# Editing a minibinder against a polymerase beta nucleotidyltransferase domain

A phenylalanine on a helix, flanked by charged side chains, marked one end of the site on the target, a polymerase beta nucleotidyltransferase domain-containing protein from Thermodesulfobacteriota. Every structure and every effect on binding described here was computed, and none was measured.

Target sequence: MPSLKNHRKDRLTEIIDFIVRKLDPEKIILFGSQAKGTARLGSDFDLVVVGKASLDFRSERKLKEELDRIAGLYTVDLLFWNKISPEFRKIILKTGEIVYEKN

Starting binder sequence: NSVVPAEEMLRLVERAAARNADPEEVRRLLREFLRRYEELKRDGRGFDERVQDAGIRFHTRLYHFERAEEEREELLQ

Backbone model:
């Protein structure tokens, strides 16, 4: 059986792969406790997609549900950069980690 | 008391995130959080990692609150 560390890494990889297939973003940034290394078991994966406009609300809810199924023990909190305030953008850039970047 | 403890600020965000929270109560809680957060920023010396984490959670909750309000407005149009 994979360790809890391997489980987290596997889940994040699958989440990123799914987002890339569905949205084809320019970038995905991990922020919050998972990026800072202060996450507890079951903490959200806080992600923001850059370079793609938000979906309609029904599609966004459906995407959220699918991501949560992939996440296993975790939940996914997916934000769209174009809907994030300038102040929050500064915080994410300062504390976040790029986990995917399109070539 | 010139410094608001990080635990109180986290409690405000958690209350604002409560299931079935009244939108007016959520607005009140988020406004109260922002006021206290700005006070701590001006103070400078007490801005530890727990307060920083509370700020991230606040902005995340505010994002979702505003998205939900946007959706409601679209449905009423």
């Amino acid at each position: 059986m994979p360790s809890l560390k391997n489980h987290r890494k596997d889940r994040l990889t699958e989440i990123i792969d799914f987002i890339v297939r569905k949205l084809d973003p320019e970038k995905i940034i991990l922020f919050g406790s998972q990026a800072k290394g202060t996450a507890r078991l079951g903490s959200d994966f806080d992600l923001v997609v850059v370079g793609k406009a938000s979906l309609d609300f029904r599609s966004e809810r459906k995407l959220k549900e699918e991501l949560d199924r992939i996440a296993g023990l975790y939940t996914v909190d997916l934000l769209f950069w174009n809907k994030i305030s300038p102040e929050f953008r500064k915080i994410i850039l300062k504390t976040g980690e790029i986990v995917y970047e399109k070539n | 008391n010139s410094v608001v403890p990080a635990e109180e600020m986290l409690r405000l965000v958690e209350r604002a995130a409560a299931r079935n929270a009244d939108p007016e109560e959520v607005r009140r809680l988020l406004r109260e959080f922002l006021r206290r957060y700005e006070e701590l920023k001006r103070d400078g010396r007490g801005f530890d990692e727990r307060v920083q984490d509370a700020g991230i959670r606040f902005h995340t909750r505010l994002y979702h609150f505003e998205r939900a309000e946007e959706e409601r407005e679209e449905l009423l149009q």

The 77-residue binder laid its third helix across the target, from Lys36, over a nonpolar stretch including Phe31, Leu79, Phe88 and Ile91, to that phenylalanine, Phe57. Each variant made three binder edits to the baseline, meaning the best design so far, which was initially the starting binder.

1. The edits were isoleucine 56 to valine, tyrosine 63 to phenylalanine and glutamate 71 to glycine. On the target, Ile56 had touched Phe31 and Ile91; Tyr63 had met Leu79, Lys83 and Ile84 and hydrogen-bonded to the Phe80 backbone; Glu71 had contacted Phe57 and Arg61. The variant came out far behind in the prediction, with no reliable placement. Smaller side chains and a helix-weakening glycine may have combined to loosen the fit.

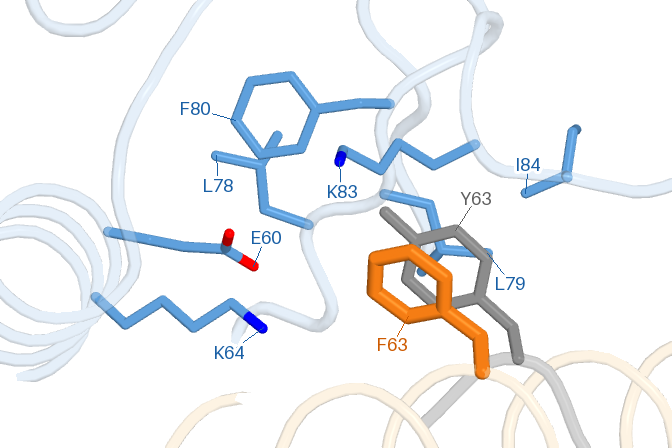
Tyrosine 63 to phenylalanine is shown with the old side chain gray, the new one orange, and target residues including Leu79, Phe80 and Lys83 blue. Dashes in these pictures mark polar contacts in a single prediction; a bond that most other predictions lack is treated as absent in the text.

2. This variant changed arginine 31 to glutamate, histidine 59 to phenylalanine and arginine 67 to leucine. Arg31 had no lasting target contact, His59 had rested on target Glu87 and Phe88, and Arg67 had touched target Phe57 and Lys83 while salt-bridging Glu60. The edits were predicted to diminish binding. Phe59 additionally reached target Ile91, but Leu67 could only lie against Phe57 and Glu60, and binder Glu70 lost its bridge to Lys83. Lost charge pairing possibly outweighed the added packing.

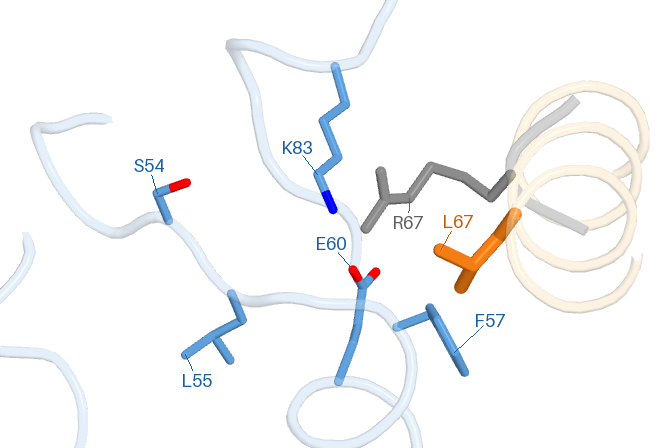
Arginine 67 to leucine is shown with target Phe57, Glu60 and Lys83.

3. Arginine 67 to lysine, glutamate 70 to glutamine and glutamate 74 to aspartate altered three residues lying against target Phe57, the first two also paired with Glu60 and Lys83, respectively. The combination was expected to hurt. Lys67 kept the Glu60 bridge, but all three positions left Phe57, and binder Glu71 lost its bridge to target Arg61. Uncovering the aromatic ring was a likely cost.

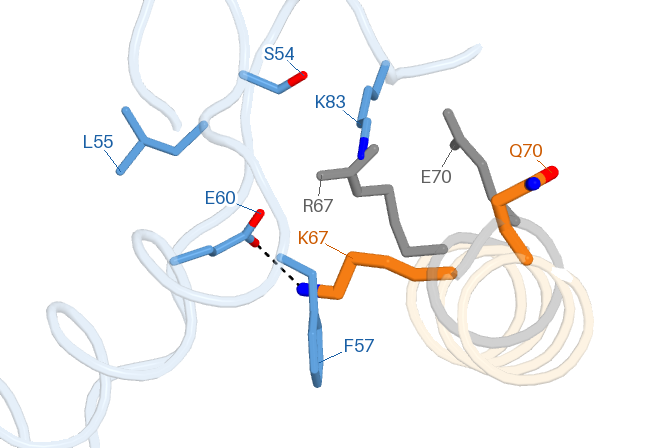
Arginine 67 to lysine and glutamate 70 to glutamine appear with target Phe57, Glu60 and Lys83.

4. Glutamate 24 to proline, glycine 46 to asparagine and alanine 68 to glutamate replaced residues with no persistent target contact. The variant came out behind in the prediction. The new residues also stayed clear of the target, so contacts did not explain the result. A helical proline or the loss of a loop glycine might have strained the binder.

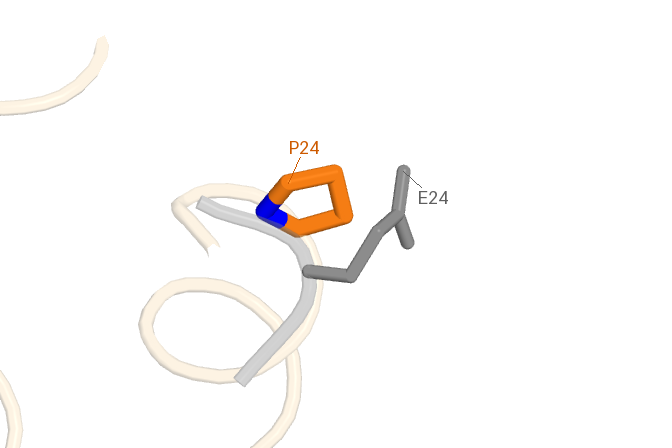
Glutamate 24 to proline is shown with the old binder laid onto the new pose and no target residue near enough to draw.

5. The edits were glutamate 49 to asparagine, glutamate 71 to lysine and glutamate 74 to asparagine. Glu49 had touched target Lys36, and the other two had touched target Phe57, with Glu71 also bridging Arg61. Binding was predicted to diminish. Both asparagines only grazed their partners, while Lys71 kept Phe57 but lost the bridge. Shorter reach and a positive charge near Arg61 plausibly contributed.

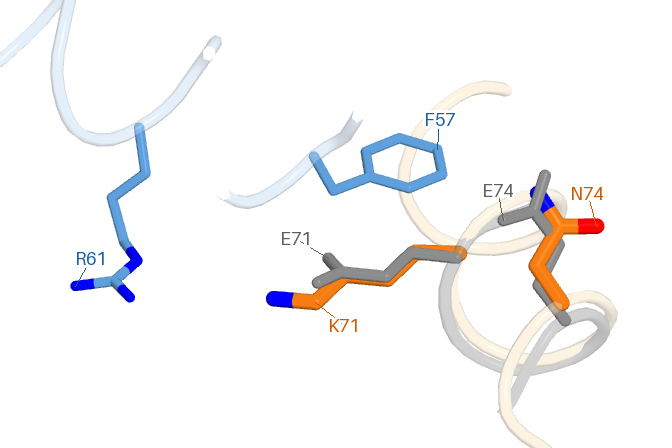
Glutamate 71 to lysine and glutamate 74 to asparagine appear with target Phe57 and Arg61.

6. Glutamate 49 to glycine and aspartate 53 to isoleucine replaced two partners of target Lys36, while tyrosine 63 to histidine replaced the ring on target Leu79, Lys83 and Ile84. The set was expected to hurt greatly, and no dependable complex emerged. Removing both acids near Lys36 and setting a smaller, more polar ring against nonpolar residues could each have mattered.

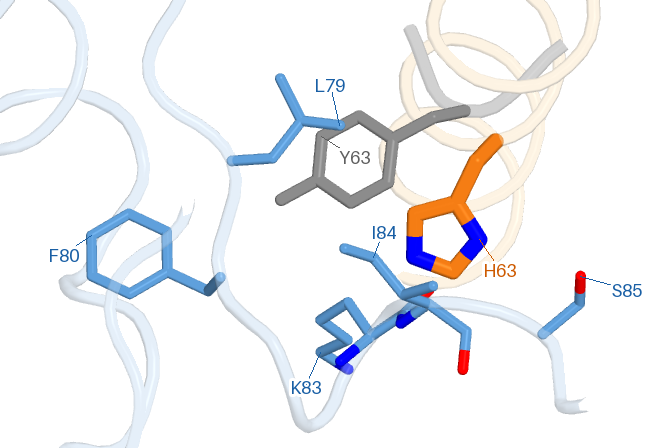
Tyrosine 63 to histidine, with the variant laid onto the baseline's pose, appears beside target Leu79, Phe80, Lys83 and Ile84.

7. This variant combined glutamate 49 to aspartate, tyrosine 63 to methionine and glutamate 71 to asparagine. The old residues had met, in turn, the target's Lys36, its Leu79 patch, and its Phe57 and Arg61. The prediction put the variant far behind and left its position uncertain. Disturbing the middle and both ends of the interface together may have been too much.

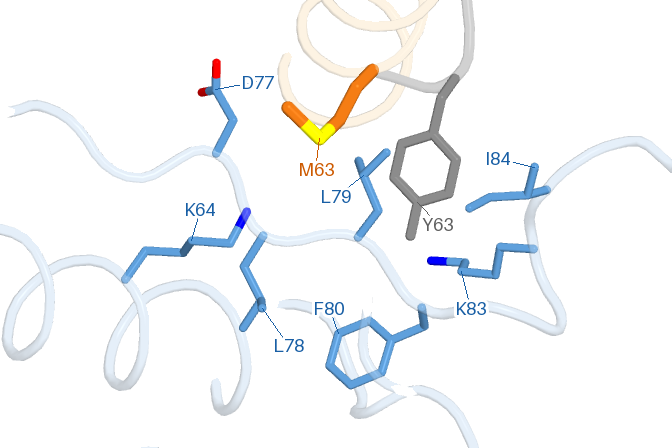
Tyrosine 63 to methionine is shown with target Leu79, Phe80, Lys83 and Ile84.

8. The edits were glutamate 38 to serine, glutamate 71 to glutamine and glutamate 74 to arginine. Glu38 had sat near the like-charged target Glu87; the others had covered target Phe57, with Glu71 bridging Arg61. They were predicted to diminish binding sharply. Gln71 kept Phe57 without the bridge, Arg74 only brushed the ring, and binder Arg67 came off it. Any relief of repulsion at Glu87 was apparently outweighed by these losses.

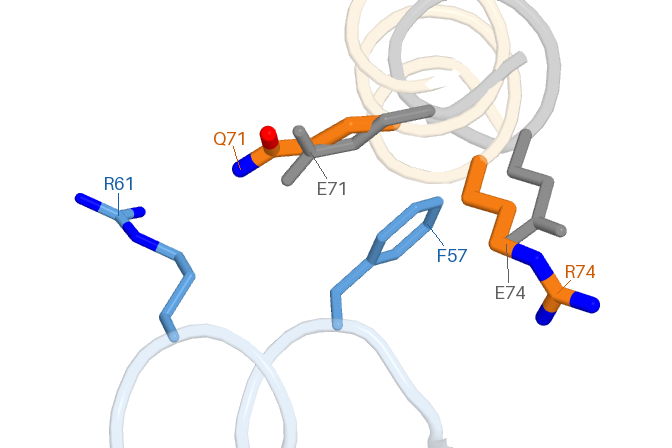
Glutamate 71 to glutamine and glutamate 74 to arginine appear with target Phe57 and Arg61.

9. Isoleucine 56 to leucine, tyrosine 63 to phenylalanine and glutamate 74 to tyrosine changed the residues touching the target's Phe31 and Ile91, its Leu79 patch, and its Phe57, respectively. The variant came out far behind in the prediction. Without a trustworthy pose, the cause stayed open, although altered branching at binder position 56 or bulk at 74 might have spoiled the fit.

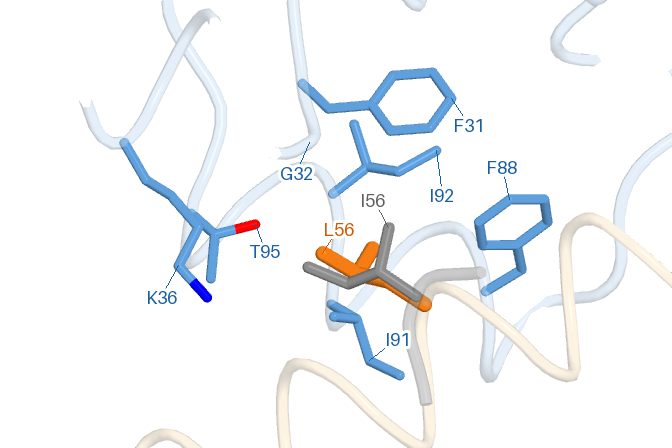
Isoleucine 56 to leucine is shown with target Phe31, Phe88 and Ile91.

10. This variant changed glutamine 52 to leucine, glycine 55 to alanine and histidine 59 to phenylalanine. Gln52 had hydrogen-bonded to target Lys36, Gly55 had no regular partner, and His59 had rested on target Glu87 and Phe88. The edits were predicted to boost binding, and all three entered the baseline. Phe59 added target Ile91, Ala55 and Leu52 grazed Ile91 and Thr95, respectively, and binder Tyr37 engaged Glu87, although binder Asp53 lost its Lys36 bridge. Fuller nonpolar coverage and a steadier helix probably helped. Phe59 had also appeared in variant 2 and could not be credited alone.

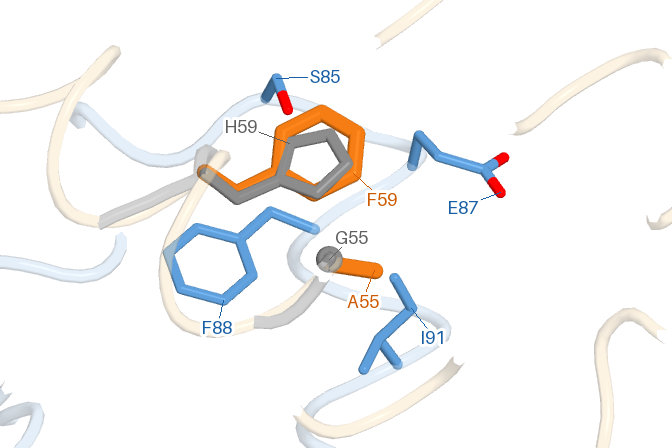
Histidine 59 to phenylalanine and glycine 55 to alanine appear with target Glu87, Phe88 and Ile91.

11. The edits were phenylalanine 47 to aspartate, phenylalanine 58 to tyrosine and threonine 60 to isoleucine. Neither phenylalanine had a lasting target contact, and Thr60 had only skimmed target Phe31, Asp77 and Phe88. The variant came out ahead in the prediction and became the baseline. Ile60 settled against target Phe31, Asp46 and Phe88, while Tyr58 stayed unengaged. Binder Asp47, Asp53 and Arg57 formed salt bridges with target Lys94, Lys36 and Asp46, respectively. A larger nonpolar side chain likely suited the two aromatic rings, though the bridges may have shared the credit.

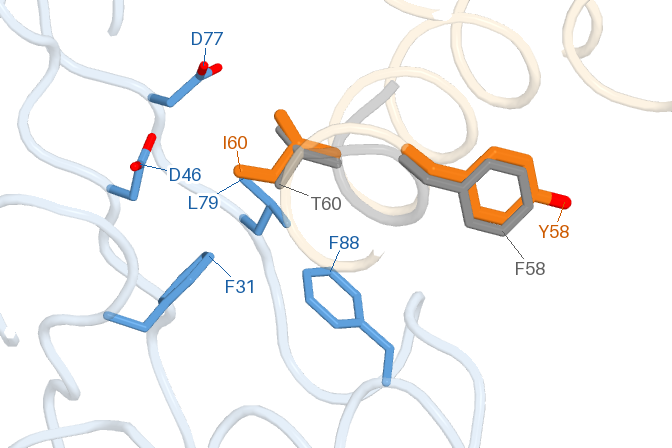
Threonine 60 to isoleucine and phenylalanine 58 to tyrosine appear with target Phe31, Asp46 and Phe88.

12. Tyrosine 37 to arginine accompanied alanine 54 to leucine and arginine 67 to leucine. Tyr37 had hydrogen-bonded to target Glu87, Ala54 had no regular partner, and Arg67 had engaged the target's Phe57, Glu60 and Leu55 backbone. The edits were expected to hurt badly, and the binder could not be placed with confidence. Leucine could not supply arginine's polar contacts, which may have been part of the cause.

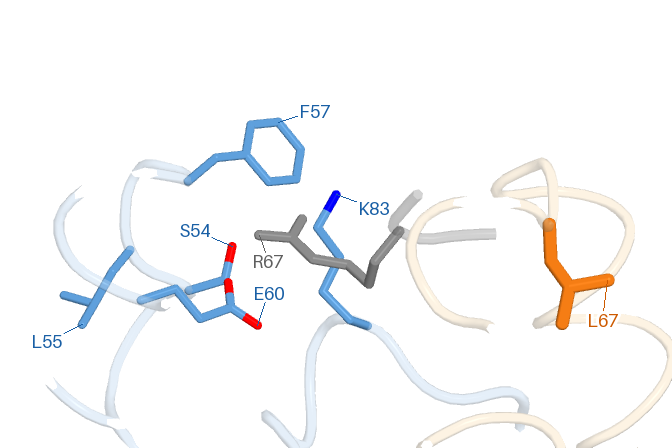
Arginine 67 to leucine, with the variant laid onto the baseline's pose, appears beside target Leu55, Phe57 and Glu60.

13. This variant changed leucine 52 to tyrosine, glutamate 70 to isoleucine and glutamate 71 to lysine. Leu52 had grazed target Ile91, Lys94 and Thr95; the glutamates had touched target Phe57 and bridged Lys83 and Arg61. The prediction placed it far behind. Tyr52 lay against Ile91 and Thr95, but Ile70 and Lys71 disengaged, and binder Arg57 lost its bridge to target Asp46. Releasing the Phe57 end probably outweighed the new packing.

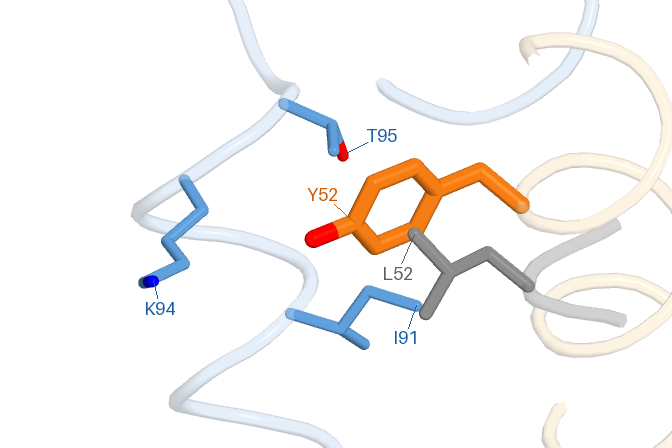
Leucine 52 to tyrosine is shown with target Ile91, Lys94 and Thr95.

14. Lysine 41 to glutamine, glutamate 49 to methionine and glutamate 74 to proline replaced the salt-bridge partners of target Glu87 and Lys36 and a contact with target Phe57. Binding was predicted to diminish greatly. Gln41 hydrogen-bonded to Glu87, Met49 and Pro74 made no consistent contact, and binder Arg67 left Phe57. Lost charge pairs and a proline distorting the helix end were plausible causes.

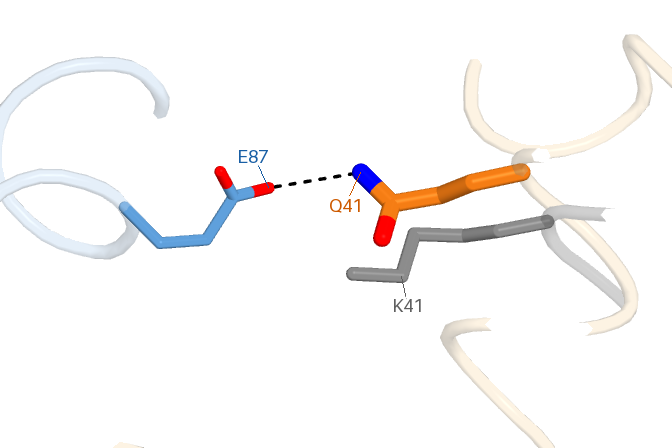
Lysine 41 to glutamine is shown with target Glu87.

15. The edits were lysine 41 to arginine, leucine 52 to phenylalanine and glutamate 70 to arginine. On the target, Lys41 had bridged Glu87, Leu52 had skimmed the Ile91 region, and Glu70 had met Phe57 and Lys83. The set was expected to hurt severely. Arg41 lost Glu87 despite keeping its charge, Phe52 and Arg70 made only glancing contacts, and binder Glu74 left Phe57. A positive charge facing Lys83 may have pushed that end away.

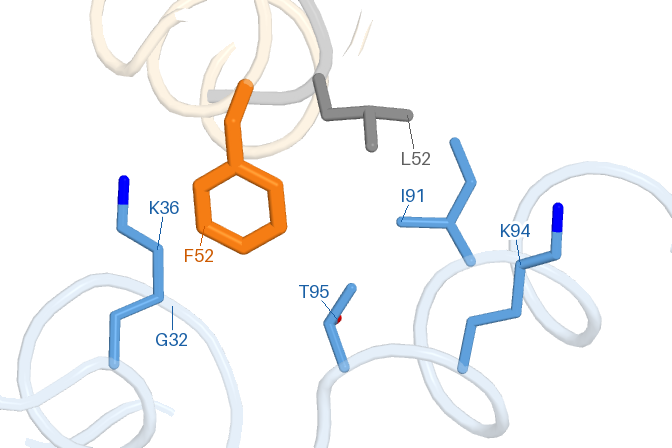
Leucine 52 to phenylalanine is shown with target Lys36, Ile91 and Thr95.

16. Phenylalanine 59 to lysine, tyrosine 63 to alanine and glutamate 74 to aspartate altered residues lying on the target's Phe88 region, Leu79 patch and Phe57, respectively. The variant came out far behind in the prediction. The binder adopted a different pose, with Lys59 bridging target Asp46 and Asp77, Ala63 on target Gly32, and Asp74 unengaged. The two aromatic rings had probably helped hold the helix in place.

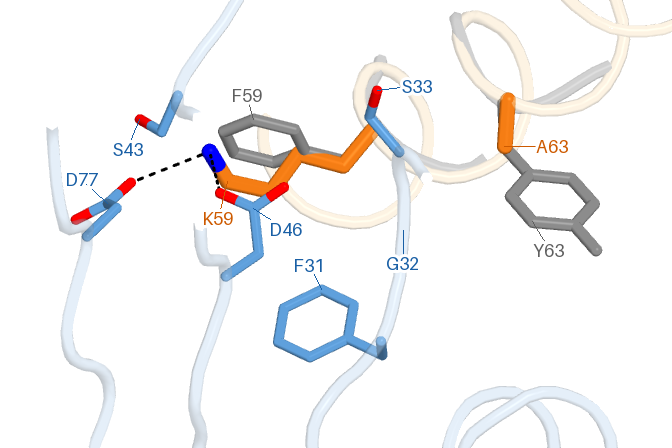
Phenylalanine 59 to lysine and tyrosine 63 to alanine, with the old binder laid onto the new pose, appear beside target Phe31, Gly32, Asp46 and Asp77.

17. This variant combined leucine 52 to histidine, phenylalanine 59 to asparagine and histidine 64 to lysine. On the target, Leu52 had brushed Ile91, Lys94 and Thr95, Phe59 had covered Glu87, Phe88 and Ile91, and His64 had hydrogen-bonded to Asp77. The edits were predicted to diminish binding sharply. His52 met Lys94 and Lys64 bridged Asp77, but Asn59 kept only Phe88, and binder Lys41 and Arg57 lost their bridges. A small polar residue likely covered the nonpolar center poorly.

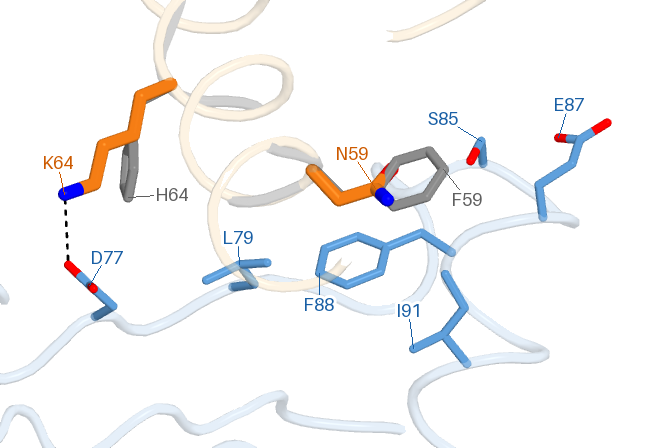
Phenylalanine 59 to asparagine and histidine 64 to lysine appear with target Asp77, Glu87, Phe88 and Ile91.

18. The edits were leucine 52 to isoleucine, tyrosine 63 to phenylalanine and glutamate 70 to alanine. On the target, Leu52 had skimmed the Ile91 region, Tyr63 had engaged the Leu79 patch and Phe80 backbone, and Glu70 had met Phe57 and Lys83. The variant came out about level in the prediction, and the baseline was kept. Ile52 grazed Ile91, Phe63 retained Leu79 and Lys83, and Ala70 still touched Phe57. The tyrosine's hydrogen bond and the Glu70 bridge thus seemed dispensable here, as did binder Asp47's bridge, which also lapsed. This suggested that the companion edits mattered in variants 1 and 9, although their baseline differed.

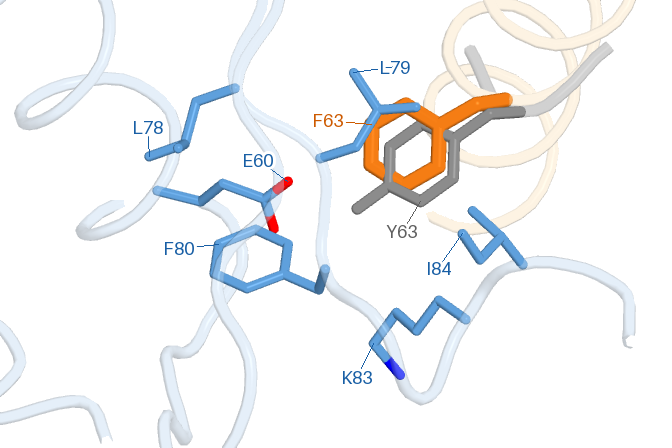
Tyrosine 63 to phenylalanine is shown with target Leu79, Phe80, Lys83 and Ile84.

19. This variant changed leucine 52 to methionine, arginine 57 to glutamine and arginine 67 to leucine. Leu52 had brushed the target's Ile91 region, Arg57 had bridged target Asp46, and Arg67 had engaged target Leu55, Phe57 and Glu60. The combination was expected to hurt. Met52 remained peripheral, Gln57 touched target Leu41, and Leu67 kept only Phe57. Losing both arginine bridges, along with that from binder Asp53 to target Lys36, was the likely cost.

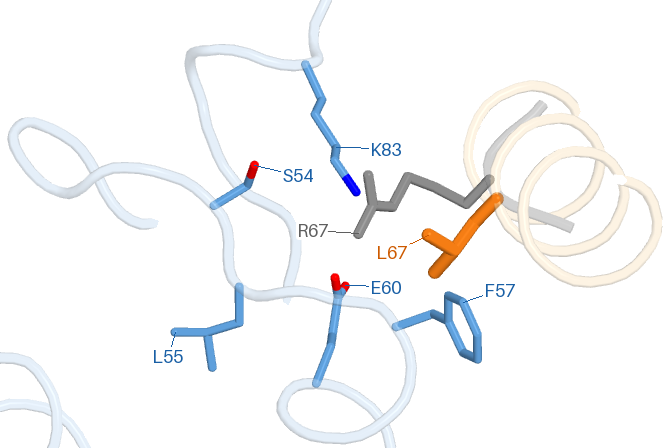
Arginine 67 to leucine is shown with target Leu55, Phe57 and Glu60.

The best design in the predictions was variant 11. It carried glutamine 52 to leucine, glycine 55 to alanine and histidine 59 to phenylalanine from variant 10, plus phenylalanine 47 to aspartate, phenylalanine 58 to tyrosine and threonine 60 to isoleucine.

Final binder sequence: NSVVPAEEMLRLVERAAARNADPEEVRRLLREFLRRYEELKRDGRGDDERVLDAAIRYFIRLYHFERAEEEREELLQ

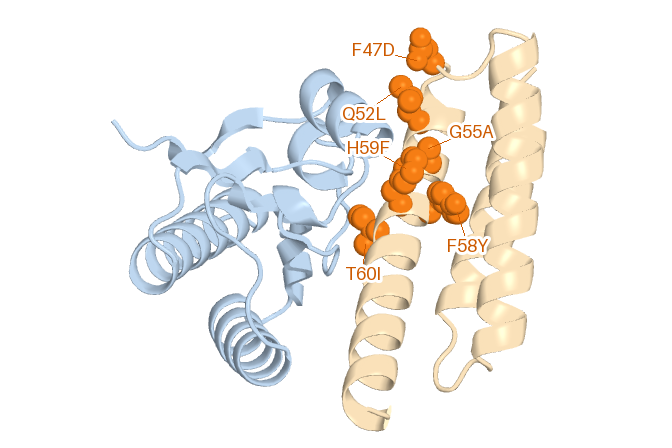
The final complex is shown with the target pale blue, the binder pale orange, and side chains that differ from the start as orange spheres.

Because no edit was tested alone, the target's preferences remained inferences. The predictions favored a nonpolar center on the binder's third helix: Ile56 and Ile60 against target Phe31, phenylalanine at 59 over target Phe88 and Ile91, and a six-membered aromatic ring at 63 on target Leu79. Around target Phe57, they favored continued contact from binder positions 67, 70, 71 and 74, with arginine at 67 for target Glu60, glutamate at 71 for target Arg61, and glutamate's reach at 74. Alanine appeared sufficient at 70.

Elsewhere, the predictions favored complementary charges, with binder Glu49 and Asp53 facing target Lys36, and binder Lys41 and Arg57 facing target Glu87 and Asp46. They disfavored variants that put lysine or asparagine at binder position 59, removed the ring at 63, replaced Arg67, placed positive charges at 70, 71 or 74, or introduced glycine or proline into the binding helix.